# Antibody Fv mutations against a GatB/YqeY domain-containing protein

The target is a GatB/YqeY domain-containing protein from the unclassified Parcubacteria group.

Target sequence: MSLKQKIQEDLNSALKARENLKRVVLSSLLSAIHNKEIEKRTIQKLQEAAELTDEEIIKVIQTEIKKRKQAIELYEKGNRPELAKKEKEEMDILLKYILI

Starting heavy (HC) and light (LC) chains, each numbered sequentially: VH: EVQLQQSGPELVQPGASVKISCKTSGYNFTDYAMHWVKQSHGKSLEWIGGIIPVIDITSYKQSFKDKATLTVDKSSSTAYMELNSLTSEDSAVYYCATTFYRYWGQGTLVTVSA VL: DILLTQSPAILSVSPGERVSFSCRASQSISRYLHWFQQRINGSPRLLIEYASDLRSGIPSRFSGSGSGTDFTLTINSVESEDIADYYCQQIYITPPTFGSGTKLEIK

Predicted complex (target, then binder):
């Protein structure tokens, strides 16, 4: 089972359990992965499925975490703790794929 | 070839601190997280925590939050774990390991004298 | 935390025999279970990812099966180099946890 498959299974579970934030975050992550697969498509033999390796997916997840860390810093600087909290919750969902 | 080379064994007194290094080669240091794992004699493996070097984010098992501190030096591709306020219960072999636990260091024996 | 129970504590077999290692989780962990080998004075070595995915470079005599709470590692024909401790690890919920291990002895 690839990391992409794990993320897809967790998205499906979040849908069934009506976990709306987790669903949105994981759907967004899968979209970011797909965009990177499109960029990779010039590598013909690796891409009968046009898929990223687990290591490439980790890089995508790290980028998504970095965006949220930067947003948290901005919201805290601007005294918007409610927005920072939402970003922290999203970041925590992503962190479970790397720091477990 | 991926390699994780840990610092050598430590013999320390109770109450002291120790800092273990894990120098990496054969891959891009910022492409992976680094995990730290404890193995006490005659006991199983226990996850301590992990760090993401590129964004300097850490996660700790609750029991290690006040015991361990994880850091990195990206310029030397080296991860560090510092253990503070050592007791005999901290005597163990400590390992570093990459994301997905695919590559492990050789282990660092820490012995806390009575 | 998720408890992983490995049984038996010790397996003693002859070369060429088939052996199976059991790992049971205290709650469902889907397929998020890894298997490791640790030889004496060695580091853990990843054998099986996600219950059944054989790691590159691991001999095909190793296989894994199971999902949910019950997992099995199998060596279909034990070789002397397989003398080691074997551990399962769950990577479903933080913190990741390990089983207590099963020691394989060769007669």
């Amino acid at each position: 089972m690839s990391l992409k498959q794990k993320i897809q299974e967790d998205l499906n579970s979040a849908l069934k359990a009506r976990e709306n934030l987790k669903r949105v975050v994981l759907s967004s992550l899968l979209s970011a992965i797909h965009n990177k697969e499109i960029e990779k498509r010039t590598i013909q033999k690796l891409q009968e499925a046009a898929e990223l390796t687990d290591e490439e997916i980790i890089k995508v997840i790290q980028t998504e975490i970095k965006k949220r860390k930067q947003a948290i810093e901005l919201y805290e600087k601007g005294n918007r703790p409610e927005l920072a909290k939402k970003e922290k919750e999203e970041m925590d969902i992503l962190l479970k794929y790397i720091l477990i | 070839e991926v390699q994780l080379q840990q610092s050598g064994p430590e013999l320390v007194q109770p109450g002291a601190s120790v800092k273990i290094s894990c120098k990496t080669s054969g891959y891009n240091f910022t492409d992976y997280a680094m995990h730290w794992v404890k193995q006490s004699h005659g006991k199983s493996l226990e996850w301590i925590g992990g760090i993401i070097p590129v964004i300097d984010i850490t996660s700790y098992k609750q029991s290690f939050k006040d015991k361990a501190t994880l850091t990195v030096d990206k310029s030397s591709s080296t991860a560090y774990m510092e253990l503070n306020s050592l007791t005999s219960e901290d005597s163990a072999v400590y390992y570093c390991a990459t994301t997905f636990y695919r590559y492990w260091g050789q282990g660092t024996l820490v012995t806390v004298s009575a | 935390d998720i408890l992983l129970t490995q049984s038996p504590a010790i397996l003693s077999v002859s070369p060429g025999e088939r052996v199976s290692f059991s790992c049971r989780a205290s709650q469902s962990i889907s397929r998020y279970l890894h298997w490791f080998q640790q030889r004496i004075n060695g580091s853990p070595r990843l054998l099986i990812e996600y219950a059944s995915d054989l790691r590159s470079g691991i001999p095909s005599r190793f296989s894994g099966s199971g999902s949910g709470t019950d997992f099995t590692l199998t060596i279909n024909s034990v070789e002397s180099e397989d003398i080691a401790d074997y551990y399962c690890q769950q990577i479903y919920i933080t913190p990741p946890t390990f089983g207590s291990g099963t020691k394989l002895e060769i007669k």

All structures and outcomes here come from computational prediction and scoring of the interface, not from measurement.

## Step 1: HC G50N, LC Y50F

HC G50N with LC Y50F scores below the starting design, which remains the template. LC Y50 rests against target M1, whereas phenylalanine only grazes M1 and D54. The asparagine adds little, and HC contacts with target L3, I58 and L99 are lost. Either mutation could be responsible.

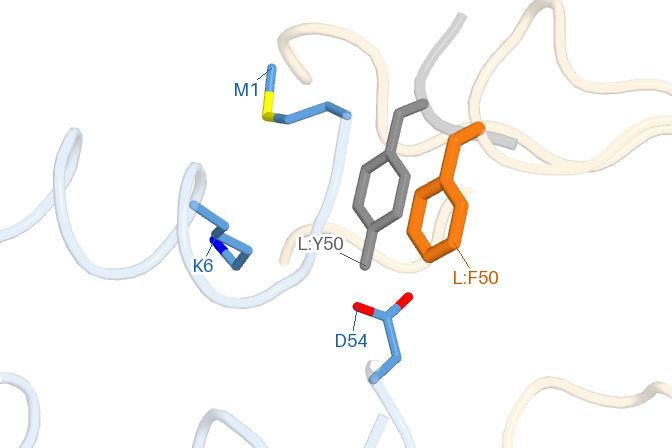
LC Y50F near target M1, K6 and D54, with the old side chain gray, the new one orange and target residues blue. Throughout, dashed lines are the polar contacts of just the one model drawn; the discussion ignores those that don't recur across predictions.

## Step 2: HC D31Q, LC I93W, LC P96R

Computed binding goes down sharply with HC D31Q, LC I93W and LC P96R. Glutamine hydrogen-bonds to target Q62 but gives up the salt bridge to K59. Tryptophan reaches target K96, while arginine puts a charge against hydrophobic I100. Both charge changes are plausible costs.

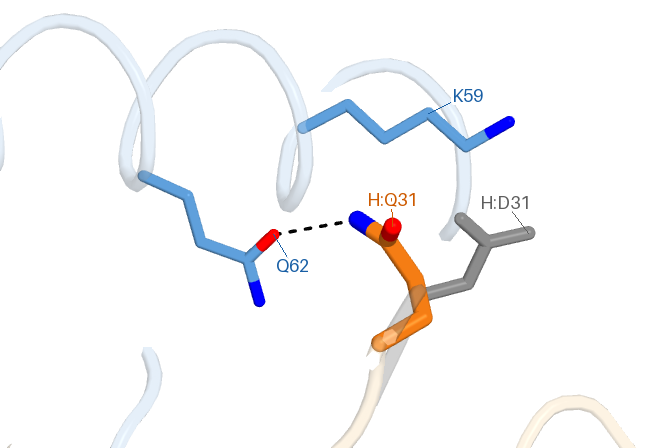
HC D31Q beside target K59 and Q62.

## Step 3: HC Y32M, HC Y101L

HC Y32M and HC Y101L score level with the template and are not kept. Methionine retains the contact with target E55 and adds I58. Leucine loses the tyrosine's packing and backbone hydrogen bond with target I100, while HC H35 gains a bond to the I98 backbone. Gains and losses may cancel.

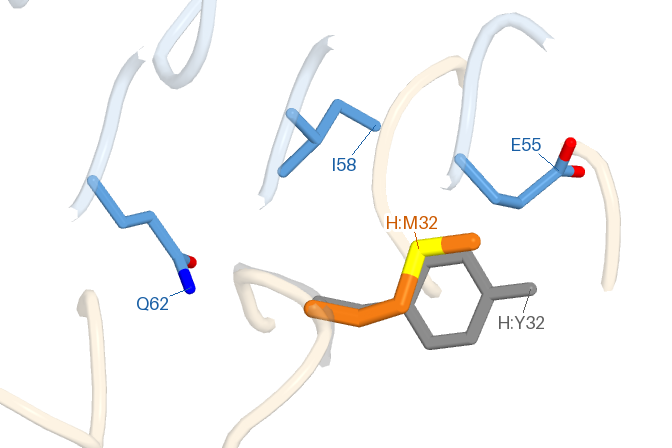
HC Y32M with target E55, I58 and Q62.

## Step 4: HC T99Q, LC I91A, LC T94L

With HC T99Q, LC I91A and LC T94L, the modelled interaction gets stronger, and this design becomes the template. Glutamine still touches target I58 and is long enough to hydrogen-bond to the I98 backbone. Leucine lies against target K96, L99 and I100, where threonine made only glancing contact. Alanine contributes little directly. A closer fit around the target's hydrophobic C-terminal end probably explains the gain.

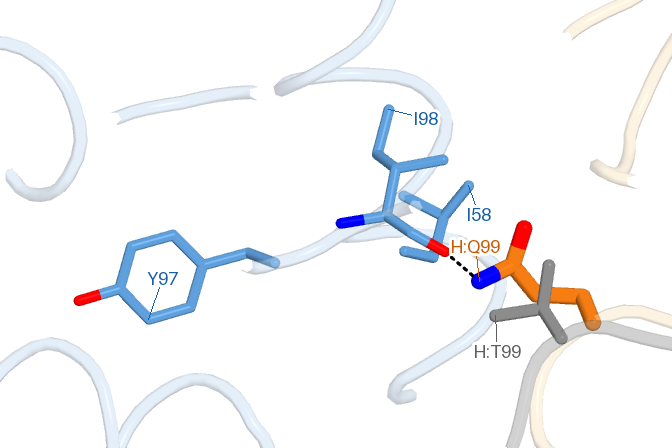
HC T99Q among target I58, Y97 and I98.

## Step 5: LC Y32F, LC D53G

LC Y32F plus LC D53G leaves computed binding essentially unchanged, so the template stays. Phenylalanine keeps contact with target M1 and K6 but lacks the hydroxyl that bonded to E9 and D10. Glycine drops a bond to the target M1 backbone. These polar contacts seem dispensable, perhaps partly because LC S30 takes over the bond to E9.

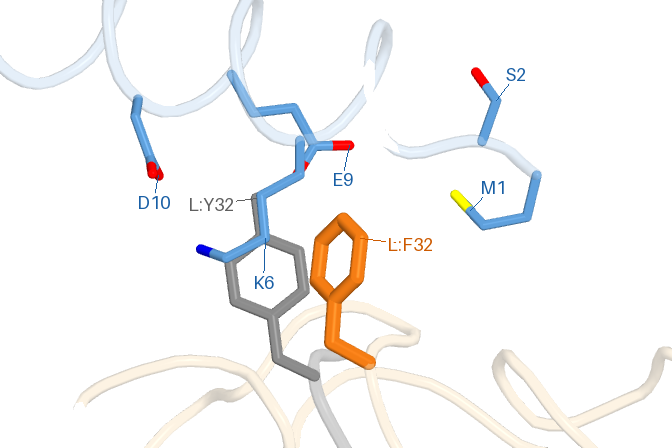
LC Y32F near target M1, S2, K6, E9 and D10.

## Step 6: LC Y32L, LC P96V

The pair LC Y32L and LC P96V is computed to be favorable and enters the template. Leucine preserves the contacts with target M1 and K6 without the tyrosine's hydrogen bonds, and valine replaces proline against I100. Elsewhere, LC S30 bonds to target E9, LC Y50 reaches S2 and HC F100 reaches E55, although HC Y101 and LC Y92 lose hydrogen bonds. The benefit may lie in how the neighbors settle.

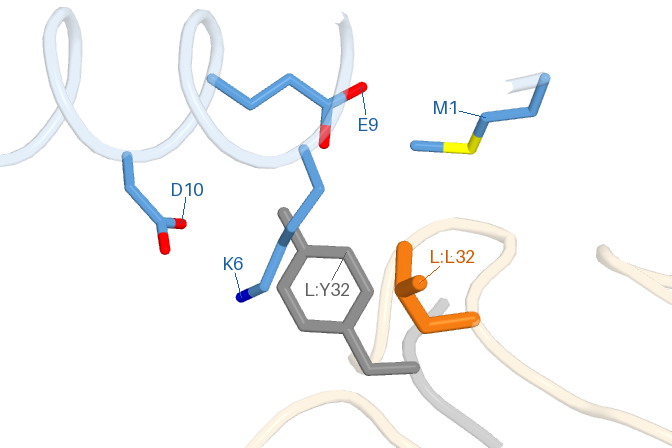
LC Y32L with target M1, K6, E9 and D10.

## Step 7: HC D31Y, HC Y101A

HC D31Y with HC Y101A scores far below the template. The new tyrosine still touches target K59 but cannot form the salt bridge, and the pose shifts. Alanine removes only faint contact with target L99 and I100. As in step 2, losing the negative charge is a likely cost, though HC Y101 may also support its loop.

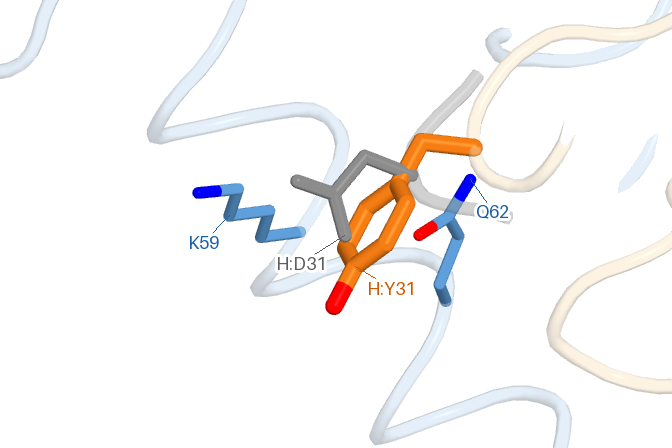
HC D31Y beside target K59 and Q62.

## Step 8: HC R102P, LC Y50M

The modelled interaction gets much weaker with HC R102P and LC Y50M. Proline removes the salt bridge to target E55 and may distort the loop, since HC Q99 also loses its contacts. In the template, LC Y50 lies against target M1, S2 and D54 and hydrogen-bonds to D54 and the L3 backbone. Methionine merely brushes M1.

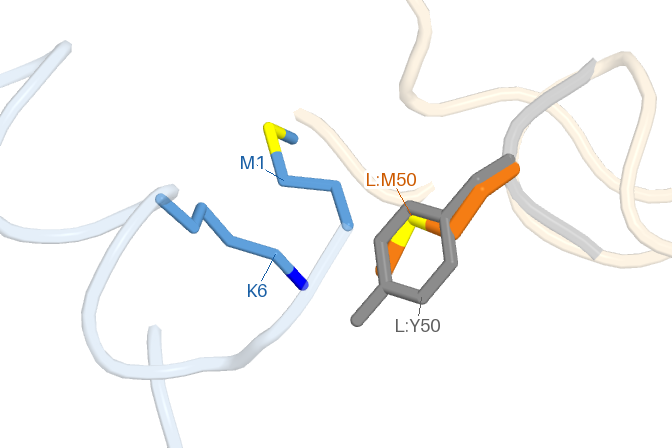
LC Y50M near target M1 and K6, with the old binder laid onto the new pose.

## Step 9: HC Q99V, LC Y50L

HC Q99V and LC Y50L are computed to be strongly unfavorable together. Valine loses both the contact with target I58 and the bond to the I98 backbone, and leucine retains only M1. Neither side chain can hydrogen-bond, which suggests that hydrophobic bulk alone is not enough here.

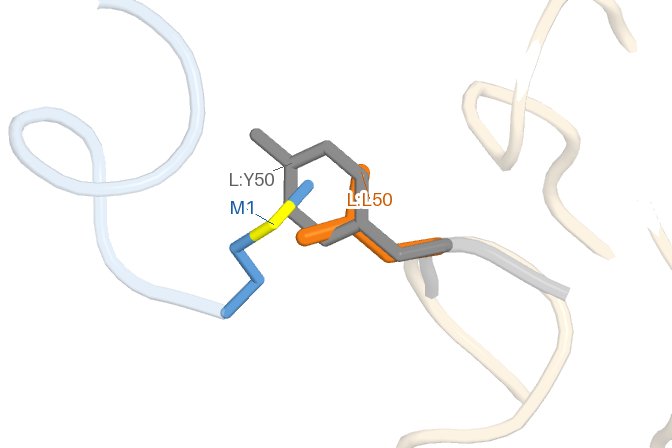
LC Y50L beside target M1, with the old binder superposed on the new pose.

## Step 10: HC I55L, HC F100T

After HC I55L and HC F100T, computed binding goes down steeply. Leucine keeps the isoleucine's contacts and adds target Q62. Threonine makes no lasting contact where the phenyl ring covered target D54, E55 and I58, so losing the ring is the likelier cause.

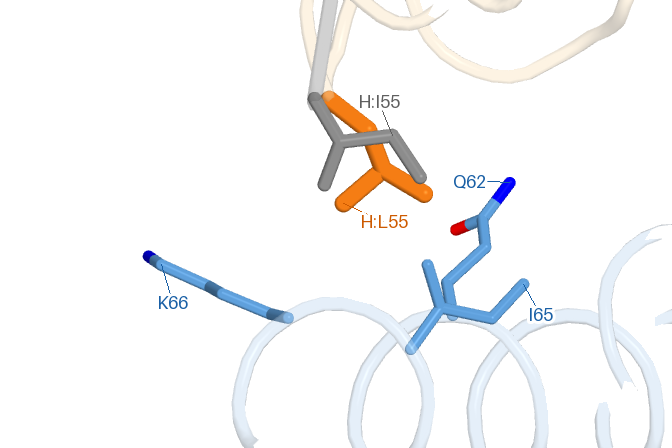
HC I55L against target Q62, I65 and K66.

## Step 11: HC Y32F, HC I55V

HC Y32F with HC I55V scores above the template and replaces it. Phenylalanine keeps the contact with target E55 and adds I58, a suitable partner for a nonpolar ring. The smaller valine preserves contact with target I65 and K66, along with its backbone bond to K69. The added I58 contact may help, but neither mutation is tested alone.

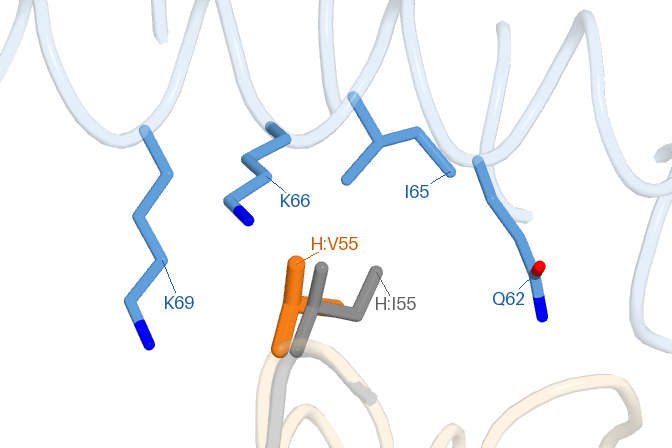
HC I55V with target Q62, I65, K66 and K69.

## Step 12: HC F100I, HC R102K, LC Y92F

Combining HC F100I, HC R102K and LC Y92F weakens the modelled interaction. Lysine maintains the salt bridge to target E55, but isoleucine no longer reaches that residue. LC F92 keeps its backbone bond to target K6 while losing the packing. HC Q99 also disengages, so several small losses may add up.

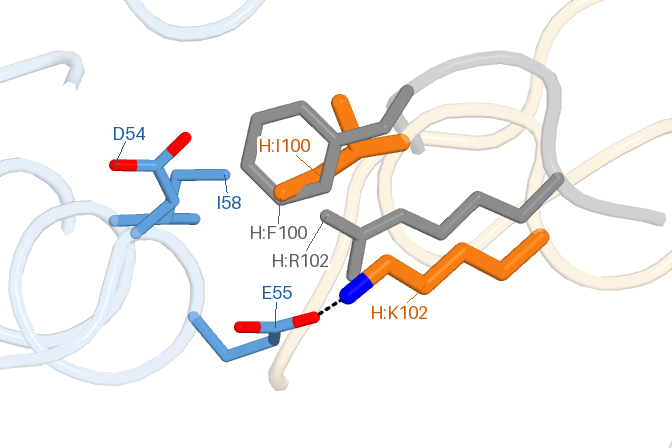
HC F100I and HC R102K near target D54, E55 and I58.

## Step 13: HC H35M, HC G50T, LC R31K

HC H35M, HC G50T and LC R31K are computed to be roughly neutral and are not carried forward. Threonine contacts target L99 and bonds to its backbone, while methionine loosens the histidine's hold on that residue. Lysine gives up most of the contact with target M1. This looks like an even trade.

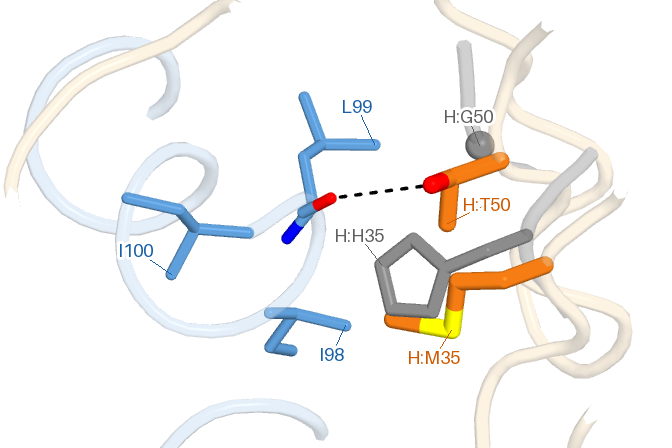
HC H35M and HC G50T beside target I98, L99 and I100.

## Step 14: LC Y50H, LC Y92R

Computed binding goes down with LC Y50H and LC Y92R. Histidine touches target M1 and bonds to its backbone, but lacks the tyrosine's reach to S2, L3 and D54. Arginine gains a salt bridge to target D10 yet sits near positively charged K6, which may offset the benefit.

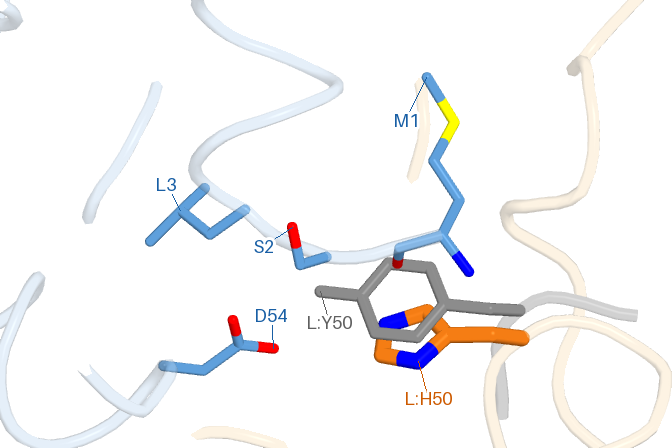
LC Y50H among target M1, S2, L3 and D54.

## Step 15: HC V55F, LC R31Y, LC D53F

The modelled interaction holds steady with HC V55F, LC R31Y and LC D53F, and the template is retained. HC F55 spreads over target Q62, I65, K66 and K69 but loses the backbone bond to K69. Both new LC rings touch target M1, at the cost of the aspartate's hydrogen bond. HC V54, HC I57 and LC L32 lose contacts, so the added bulk may simply redistribute the packing.

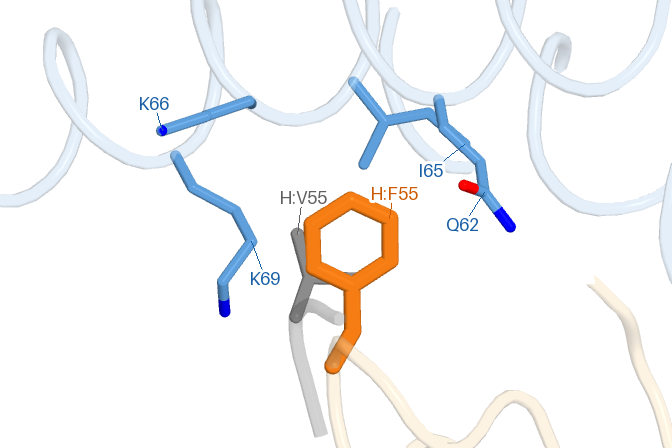
HC V55F against target Q62, I65, K66 and K69.

## Step 16: HC G50N, HC V54N, LC Y92Q

The design with HC G50N, HC V54N and LC Y92Q scores far below the template. HC N50 bonds to the target L99 backbone, and HC N54 to Q62 and K66. However, the valine's packing against Q62 disappears, glutamine scarcely reaches target K6, and HC H35 and HC I57 lose hydrophobic contacts. The new hydrogen bonds may not repay the lost packing and the cost of taking polar groups out of water.

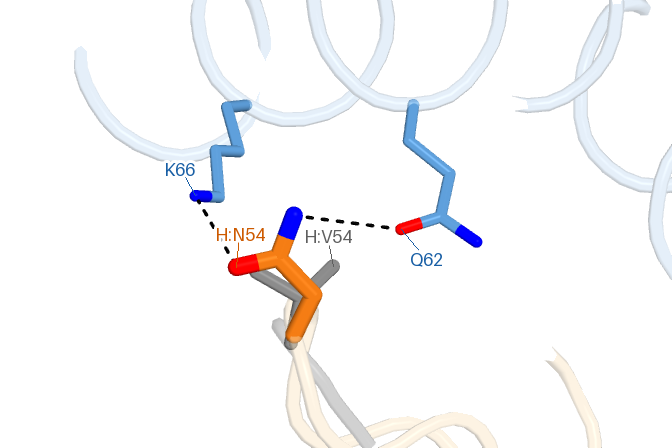
HC V54N beside target Q62 and K66.

## Resulting design

The best design is the template from step 11, which scores far above the start. It carries HC Y32F, I55V and T99Q, and LC Y32L, I91A, T94L and P96V.

Final sequences: VH: EVQLQQSGPELVQPGASVKISCKTSGYNFTDFAMHWVKQSHGKSLEWIGGIIPVVDITSYKQSFKDKATLTVDKSSSTAYMELNSLTSEDSAVYYCATQFYRYWGQGTLVTVSA VL: DILLTQSPAILSVSPGERVSFSCRASQSISRLLHWFQQRINGSPRLLIEYASDLRSGIPSRFSGSGSGTDFTLTINSVESEDIADYYCQQAYILPVTFGSGTKLEIK

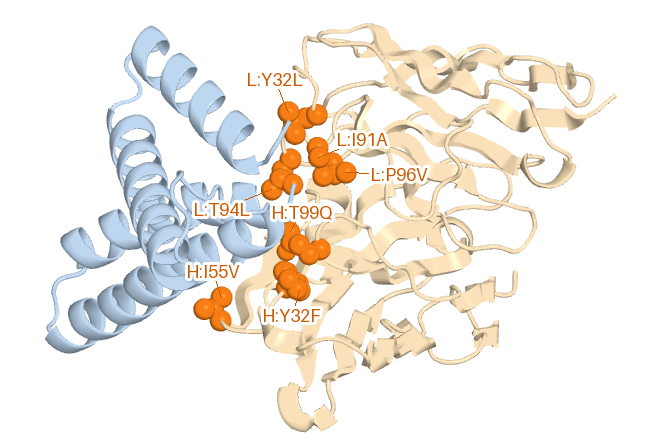
The final complex, with the target pale blue, the binder pale orange and side chains that differ from the start as orange spheres.

## What the predictions favor

Every step combines mutations, so preferences at single positions are inferences.

Along the target helix from D54 to K69, the predictions favor complementary charges around a nonpolar center. HC D31 pairs with target K59 and HC R102 with E55, while the rings of HC F32 and F100 cover I58. Valine suits HC 54 and is sufficient at HC 55.

At the target's C-terminal end, they favor aliphatic side chains at LC 91, 94 and 96 around I100, with HC Q99 bonding to the I98 backbone.

At its N-terminal end, they favor tyrosine at LC 50, which combines ring packing with hydrogen bonds, and tyrosine at LC 92 against target K6. Leucine is enough at LC 32, and LC 31 and 53 appear tolerant.

The predictions argue against removing the charge at HC 31, replacing the rings at HC 100, LC 50 or LC 92, or placing proline at HC 102 or asparagine at HC 50. They also disfavor adding hydrogen bonds at the expense of existing packing.